Stepwise mutation of a nanobody against a DUF4326 protein

The target is a DUF4326 domain-containing protein from Rhodobacterales. The binding site is made mostly of loops and is rich in arginine.

Target sequence: MTPRRIHWTRFEGKLPAGAKSIARPSRWGNPFRIGDPHPDHGHPMTRDDVVDLFADWIGRPEQQALRSLARPALAGHDLACSCPDGARCHGDGWLALLAAPDDGA

Starting nanobody (VHH): QVQLQQSGGGLVQAGGSLRLSCAASGRTDSIYDMGWFRQAPGKEREFVGGIDWYLGDTTYADSVRGRFTISRDDAKATVYLQMNSLKPEDTAVYYCATPYIPEGGNPNDYEFIWGQGTQVTVSS

Computed backbone of the complex, before any changes:
């Protein structure tokens, strides 16, 4: 089955079997916060902003070590965060990255 | 350490509104989520709703969806529960909570820190 991004919060009991949390404070969390000033434009960030910024940020050379840790920990698992079903989420960035072949494979 | 101080509550007629507050103090930079629970006499505590501190996502129990709204004031480290269209079955002690996750610990190994509780009574 193809891994999905699913909704879960710590208020809703145990994480579903086989899922991994990507919510803060885990190292897989989105460092960009809705409402904070956009680093390039200064306006309060929206969901689209924080998701777009995460997708760019996670792909940068500076995050290579994080990506290397993420593949064994997250690949093949549903990824859980607080985002509503159907909403854009930084988990979309993880799923896209982990679906791509590792160059060093 | 985080401490949670609640305010608001009281007695209201069915159909009325109340707003509860939960103010955090101490290590508020360790807050990732804030949630509301309630416990009616003789029943188990149930989840009411919560908010993700970074993403702003809100989640509500089916029994309150559309009637209750959670918001936050980031500068005051405070979460609010706006309760509209109140029903007698909403009568309960309401608690706010935040997960405590030890520094360097597993994010899945957490315990809730609880507010002191606020009585809400809805008369028919």
């Amino acid at each position: 089955m193809t891994p999905r991004r699913i909704h879960w919060t710590r208020f809703e009991g145990k994480l579903p079997a086989g899922a991994k949390s990507i919510a803060r404070p885990s190292r897989w969390g989105n460092p960009f916060r809705i409402g904070d000033p956009h680093p390039d434009h200064g306006h309060p960030m929206t969901r689209d902003d924080v998701v777009d910024l995460f997708a760019d940020w996670i792909g940068r050379p500076e995050q290579q070590a994080l990506r290397s840790l993420a593949r064994p920990a997250l690949a093949g698992h549903d990824l859980a965060c607080s985002c509503p079903d159907g909403a854009r989420c930084h988990g979309d960035g993880w799923l896209a990255l982990l679906a791509a072949p590792d160059d060093g494979a | 350490q985080v401490q949670l101080q609640q305010s608001g509550g009281g007695l209201v007629q069915a159909g009325g509104s109340l707003r509860l507050s939960c103010a955090a103090s101490g290590r508020t930079d360790s807050i990732y989520d804030m949630g509301w629970f309630r416990q009616a006499p003789g029943k188990e505590r149930e989840f009411v709703g919560g908010i993700d501190w970074y993403l702003g996502d809100t989640t509500y129990a089916d029994s309150v969806r559309g009637r209750f709204t959670i918001s936050r004031d980031d500068a005051k480290a405070t979460v609010y529960l706006q309760m509209n269209s109140l029903k007698p079955e909403d009568t309960a002690v309401y608690y706010c909570a935040t997960p405590y996750i030890p520094e360097g610990g597993n994010p899945n190994d957490y315990e809730f820190i609880w507010g002191q509780g606020t009585q809400v009574t809805v008369s028919s």

All structures and binding outcomes here are computed predictions, not measurements. Residues are numbered sequentially along each chain, without an antibody numbering scheme.

At the start, binder Phe37, Phe47, Pro99 and Phe112 surround target Phe11, while CDR1 and CDR3 meet target Arg10 and Pro25. CDR2 reaches target Arg33, Arg47 and Ser82. Each step mutates the parent, meaning the best binder so far.

1. Asp52 to Lys. In CDR2, Asp52 rests against target Ser82 and hydrogen-bonds to it. The prediction is a regression from the parent, so Asp52 stays. The variant cannot be placed reliably on the target, leaving its contacts unknown. A longer, positive side chain may be unwelcome among so many arginines.

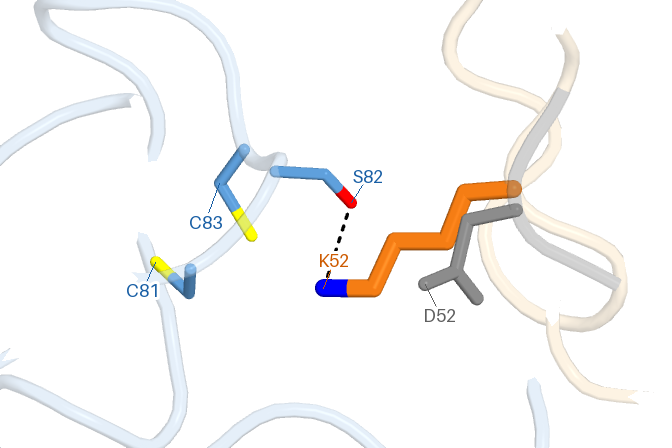
Asp52 to Lys beside target Cys81, Ser82 and Cys83, with the old side chain gray, the new one orange and target residues blue. These views use one predicted model apiece and draw its polar contacts as dashes; the text follows the consensus of the predictions, so the two can differ.

2. Leu55 to Tyr. This CDR2 leucine only grazes target Phe32, Ile34, Arg47, Val50, Ser82 and Cys83. Predicted binding is stronger than the parent's, and Tyr55 is carried forward. The tyrosine lies against target Asn30, Val50, Cys83 and His90, hydrogen-bonding to Asn30 and to both the side chain and backbone of His90. Its ring probably fills underused space while its hydroxyl reaches polar partners, outweighing losses such as binder Asp52's bond to target Ser82.

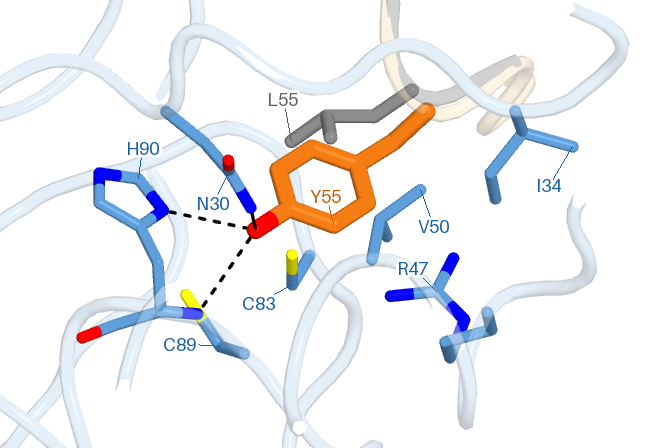
Leu55 to Tyr among target Asn30, Val50, Cys83 and His90.

3. Asp57 to Asn. In CDR2, Asp57 forms a salt bridge with target Arg47, hydrogen-bonds to Ser82 and touches Pro84. Predicted affinity holds steady, and the parent is kept. Asn57 hydrogen-bonds to target Arg47 and Ser82, while neighbouring contacts shift. A neutral amide can apparently stand in for the charge.

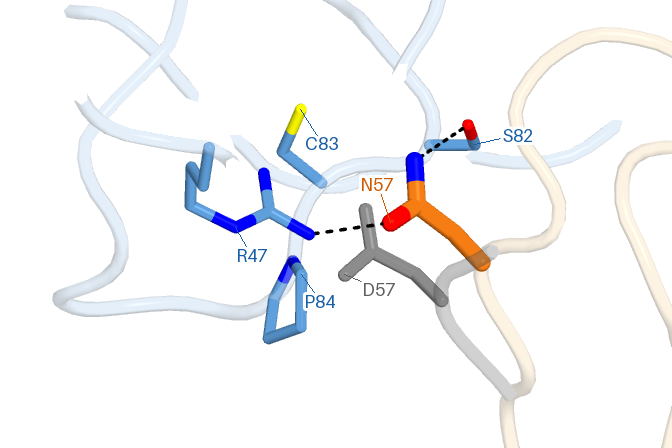
Asp57 to Asn beside target Arg47, Ser82 and Pro84.

4. Gly35 to Asp and Pro99 to Gln. Gly35 in CDR1 brushes target Phe11, and Pro99 in CDR3 sits against target Arg10 and Phe11. The pair seems to do little to predicted binding and is not kept. The nanobody, however, adopts a different pose: Asp35 forms a salt bridge with target Arg27 and touches Leu69, while Gln99 makes only faint contact. The tie therefore says little about whether the original interface tolerates either mutation.

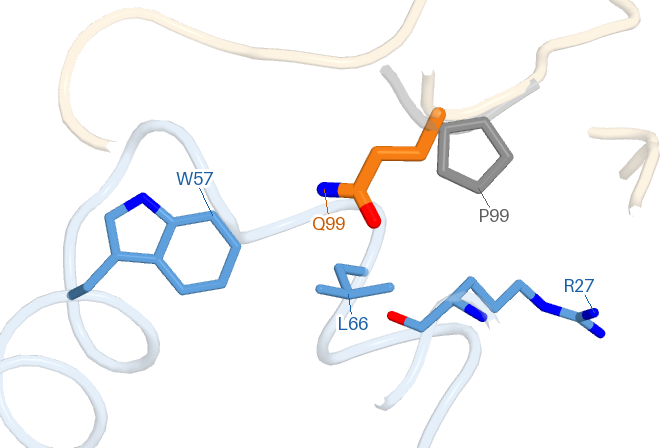
Pro99 to Gln near target Arg27, Trp57 and Leu66, with the parent laid onto the variant's pose.

5. Tyr54 to Ala. This CDR2 tyrosine lies against target Arg24 and Arg33, and its backbone hydrogen-bonds to that of target Ile34. The variant is predicted to bind about as well, so the parent stands. Ala54 loses the packing but keeps the backbone bond. The ring may contribute little, or gains nearby, including binder Asp52's renewed bond to target Ser82, may compensate.

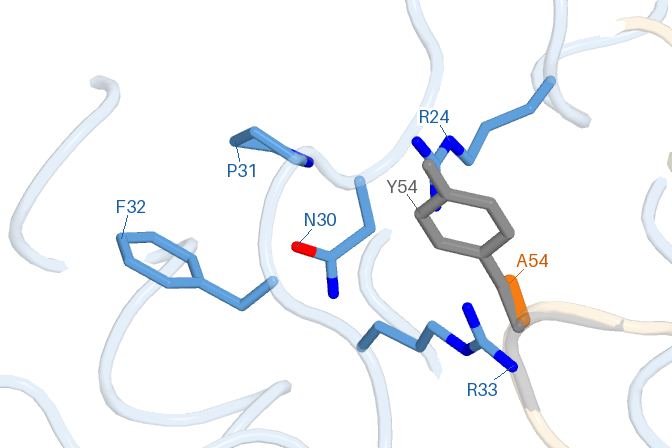
Tyr54 to Ala near target Arg24 and Arg33.

6. Asp57 to Pro. The parent's aspartate engages target Arg47, Ser82 and Pro84. The computed verdict is detrimental, and Asp57 stays. Proline still touches target Ser82 and Pro84 but makes neither the salt bridge nor the hydrogen bond, and binder Tyr55 loses its bond to target Asn30. Since asparagine is tolerated, the likely cost is lost polar bonding, perhaps with a distorted loop.

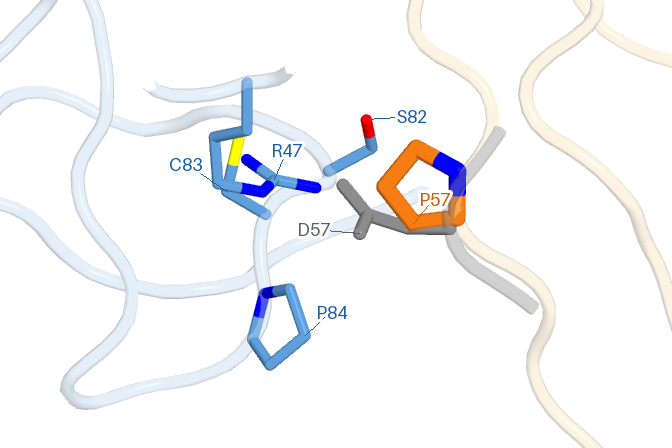
Asp57 to Pro beside target Arg47, Ser82 and Pro84.

7. Tyr55 to Glu. The tyrosine hydrogen-bonds to target Asn30 and His90 and rests on Val50 and Cys83. The prediction is a large regression, and the mutation is dropped. No dependable binding arrangement emerges. Glutamate can accept hydrogen bonds, but it lacks the ring, and its charge is probably costly in this partly nonpolar niche.

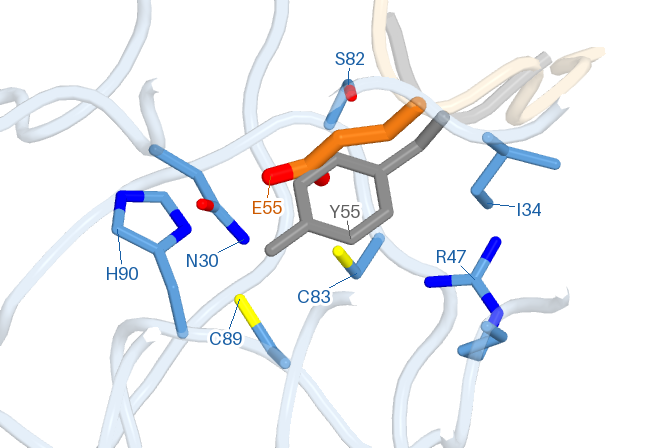
Tyr55 to Glu among target Asn30, Cys83 and His90.

8. Tyr55 to Leu and Tyr110 to Asn. Tyr55 holds target Asn30 and His90, while Tyr110 in CDR3 lies along target Arg10 and hydrogen-bonds to its backbone. Predicted binding is weaker than the parent's, so both tyrosines stay. The modelled complex is too uncertain to read. Undoing step 2 could explain the loss, and the effect of Asn110 cannot be separated out.

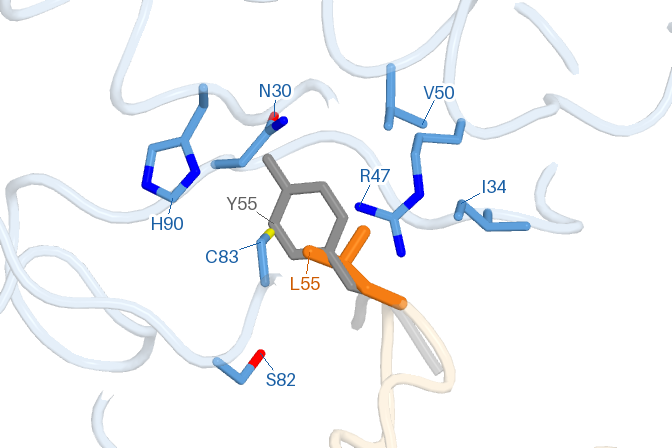
Tyr55 to Leu among target Asn30, Val50, Cys83 and His90.

9. Tyr110 to Lys. The tyrosine provides both packing and a hydrogen bond at target Arg10. Predicted affinity is about level, and the parent remains. Lys110 keeps the packing without the bond, while binder Pro107 gains contact with target Trp8, and binder Asn108 with target Lys14 and Leu15. The bond may be dispensable, or these CDR3 adjustments may offset it.

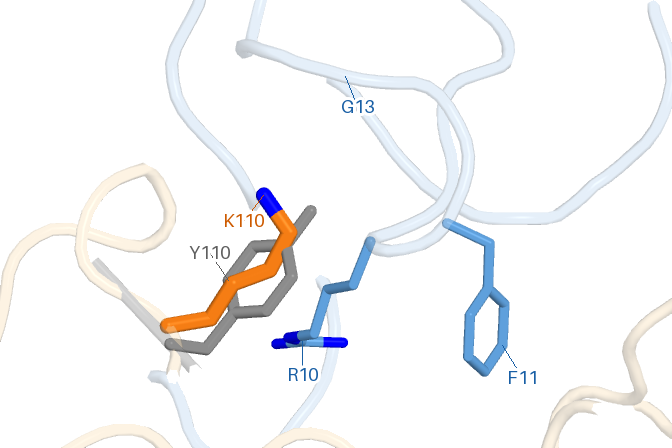
Tyr110 to Lys near target Arg10, Phe11 and Gly13.

10. Tyr55 to Arg and Pro99 to Val. Tyr55 occupies the niche by target Asn30 and His90, and Pro99 touches target Arg10 and Phe11. The pair seems to hurt predicted binding badly and is discarded. With no trustworthy pose, the cause is uncertain. A positive charge near target Arg47 is a plausible problem, but valine may also contribute.

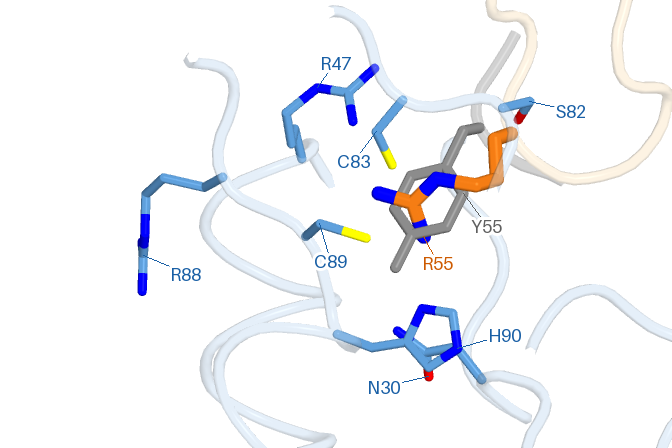
Tyr55 to Arg among target Asn30, Arg47, Arg88 and His90.

11. Asn108 to Asp. This CDR3 asparagine only skims target Leu15. The variant is predicted to bind better and becomes the parent. Asp108 has only marginal contact with target Ser21, although binder Tyr54 gains a hydrogen bond to target Arg24. Local contacts do not explain the gain; added negative charge may suit the arginine-rich surface.

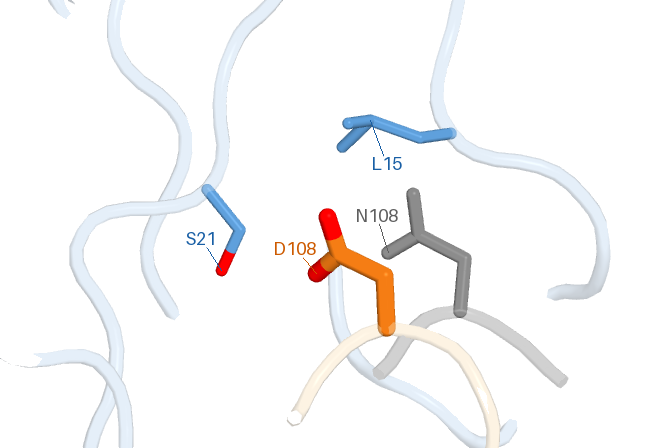
Asn108 to Asp near target Leu15 and Ser21.

12. Tyr32 to Leu and Asp33 to Arg. In CDR1, Tyr32 covers target Arg24 and Pro25, and Asp33 touches target Phe11. The computed verdict is unfavourable, and neither is kept. Both replacements preserve those contacts, and Arg33 adds a hydrogen bond to the backbone of target Arg24, but packing against target Ser26 and Ser82 is lost elsewhere. Repulsion from target Arg10 or removal of the aromatic ring could be responsible.

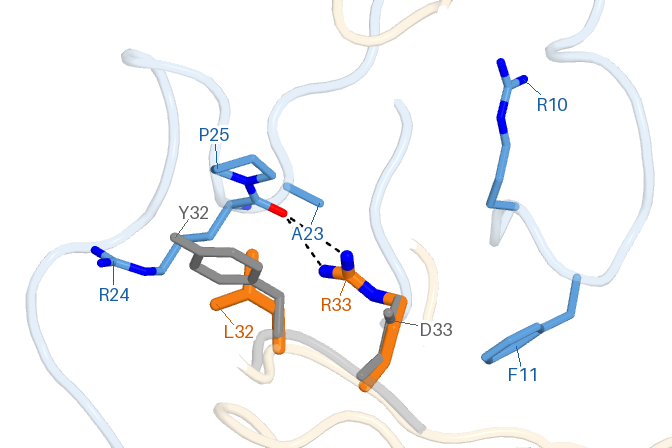
Tyr32 to Leu and Asp33 to Arg near target Arg10, Phe11, Arg24 and Pro25.

13. Asp57 to Asn, now with Asp108 present. Asp57 pairs with target Arg47 and touches Ser82 and Pro84. The prediction shows no real change from the parent, which is retained. Asn57 again hydrogen-bonds to target Arg47 and Ser82, supporting the idea that polar bonding matters more here than charge.

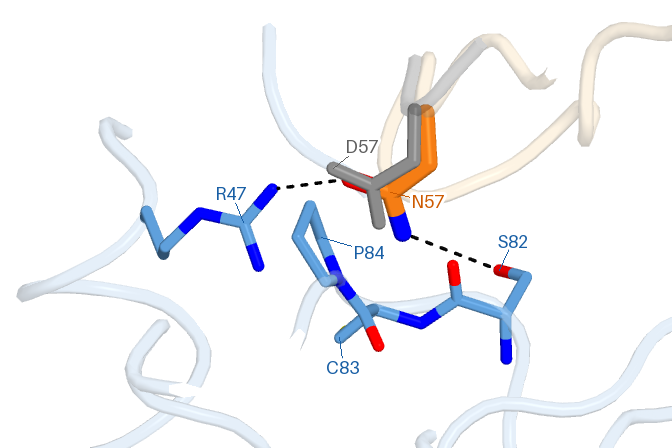
Asp57 to Asn beside target Arg47, Ser82, Cys83 and Pro84.

14. Asp33 to Glu. In this parent, Asp33 touches target Phe11 but lacks the salt bridge to target Arg10 seen in the starting design. Predicted binding is stronger, and Glu33 is carried forward. It keeps the contact with target Phe11, forms a salt bridge with Arg10, rests against that residue and hydrogen-bonds to its backbone. The extra methylene probably gives the same charge a better reach.

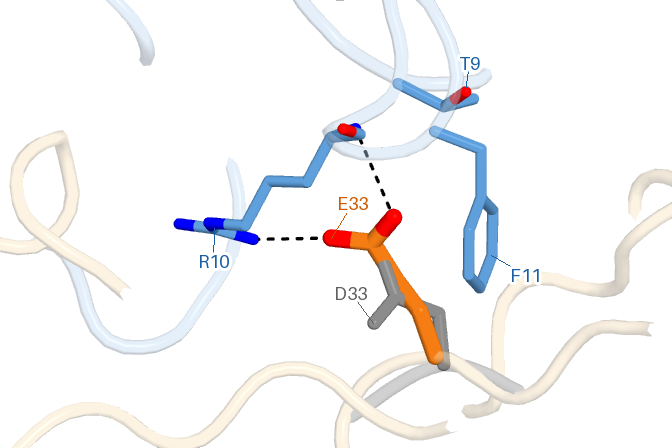
Asp33 to Glu beside target Thr9, Arg10 and Phe11.

15. Trp53 to Leu and Tyr54 to Asp. In CDR2, Trp53 grazes target Arg33, while Tyr54 lies against target Arg24 and Arg33. Predicted affinity goes up, and both mutations join the parent. The Leu53 backbone hydrogen-bonds to target Arg33. Asp54 forms salt bridges with both arginines and keeps the backbone bond to target Ile34. Charge pairing is a likely explanation, though neither mutation is tested alone.

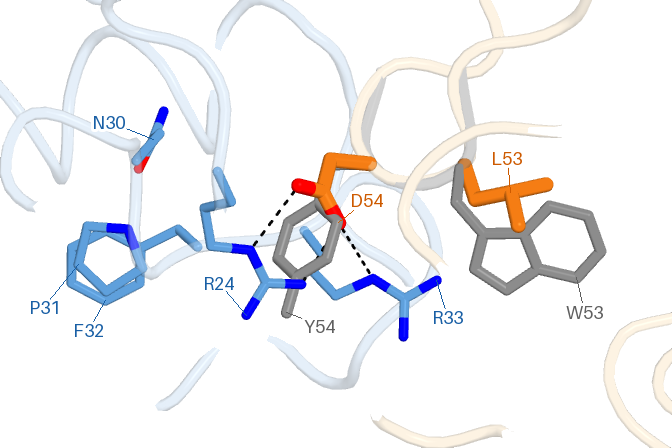
Trp53 to Leu and Tyr54 to Asp near target Arg24 and Arg33.

16. Tyr55 to Asp and Pro99 to Glu. Tyr55 now rests on target Ile34, Val50 and Cys83 while bonding to Asn30 and His90. Pro99 still touches target Arg10 and Phe11. The change seems to hurt predicted binding severely and is rejected. No reliable complex is available to inspect. Both mutations replace packing residues with acids, suggesting that negative charge helps only in suitable places.

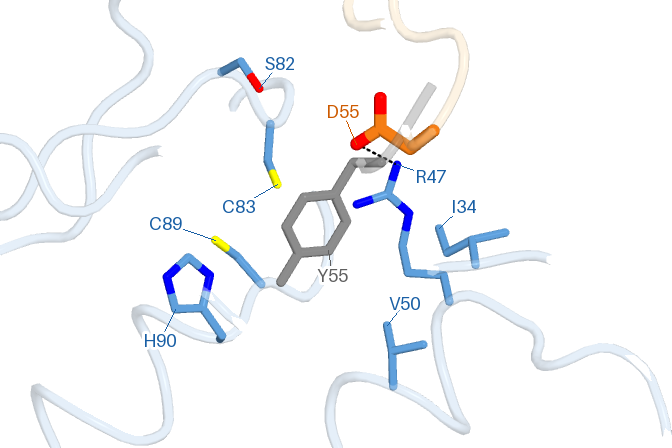
Tyr55 to Asp among target Ile34, Val50, Cys83 and His90.

17. Tyr55 to Glu, in the current parent. The tyrosine has the same partners as in step 16. The variant is predicted to bind far worse, so Tyr55 stays. This time contacts can be read: Glu55 keeps only a hydrogen bond to target His90, and binder Asp54 loses its backbone bond to target Ile34. A polar tip without the ring appears insufficient.

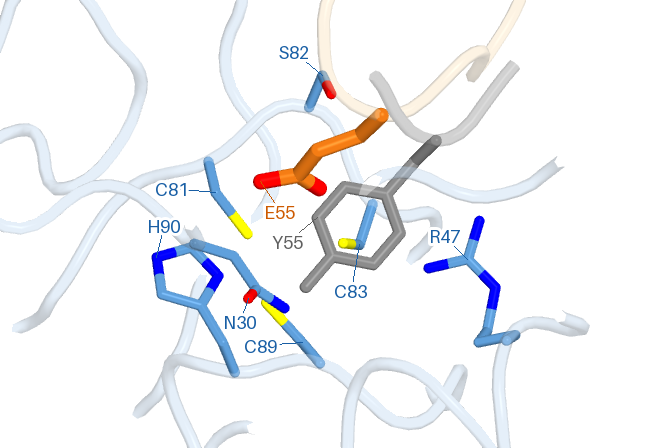
Tyr55 to Glu among target Asn30, Arg47, Cys83 and His90.

18. Met34 to Trp and Ile101 to Thr. Met34 in CDR1 scarcely reaches target Phe11, and Ile101 in CDR3 sits on target Pro25. The computed verdict is beneficial, and both are kept. Trp34 remains peripheral, while Thr101 holds target Pro25 and adds a hydrogen bond to target Arg10. Binder Gly104 gains a backbone bond to target Pro25, although binder Pro107 loses its bond to target Arg10. The new hydroxyl and a resettled CDR3 may explain the gain, but an indirect effect of Trp34 cannot be excluded.

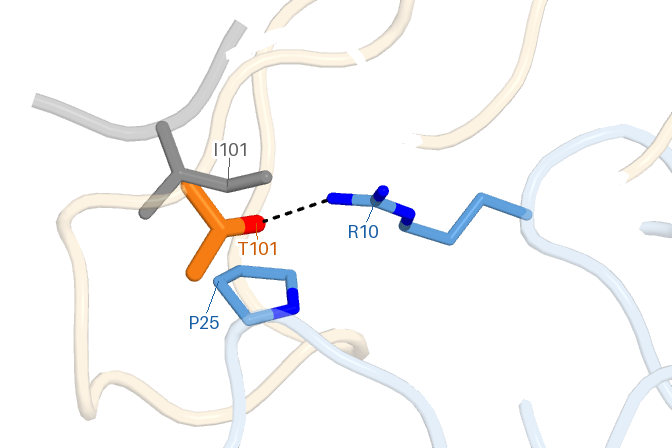
Ile101 to Thr beside target Arg10 and Pro25.

The best design is the product of step 18, predicted to bind far better than the start, with a confidently modelled interface. It carries Asp33 to Glu, Met34 to Trp, Trp53 to Leu, Tyr54 to Asp, Leu55 to Tyr, Ile101 to Thr and Asn108 to Asp.

Final sequence: QVQLQQSGGGLVQAGGSLRLSCAASGRTDSIYEWGWFRQAPGKEREFVGGIDLDYGDTTYADSVRGRFTISRDDAKATVYLQMNSLKPEDTAVYYCATPYTPEGGNPDDYEFIWGQGTQVTVSS

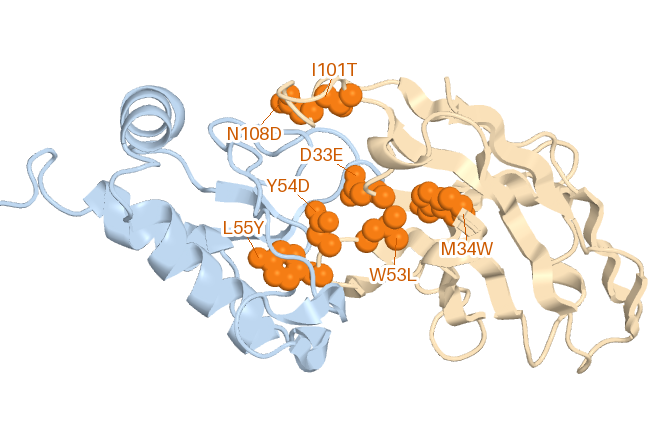
The final complex, with the target pale blue, the binder pale orange and side chains that differ from the start as orange spheres.

The predictions most clearly favour tyrosine at binder position 55, with its ring against target Val50 and Cys83 and hydrogen bonds to target Asn30 and His90. They also favour acids within reach of the arginines: binder Glu33 for target Arg10, and binder Asp54, tested with Leu53, for target Arg24 and Arg33. Binder position 57 suits a hydrogen-bonding residue, either Asp or Asn, and Asp is preferred to Asn at 108.

Around target Phe11, the best model retains the binder's nonpolar cluster of Phe37, Phe47, Pro99 and Phe112, though the phenylalanines are never varied. Binder Thr101, introduced with Trp34, offers a small polar side chain between target Arg10 and Pro25. The predictions argue against charged residues or leucine at binder position 55, lysine at 52, proline at 57, and Leu32 combined with Arg33.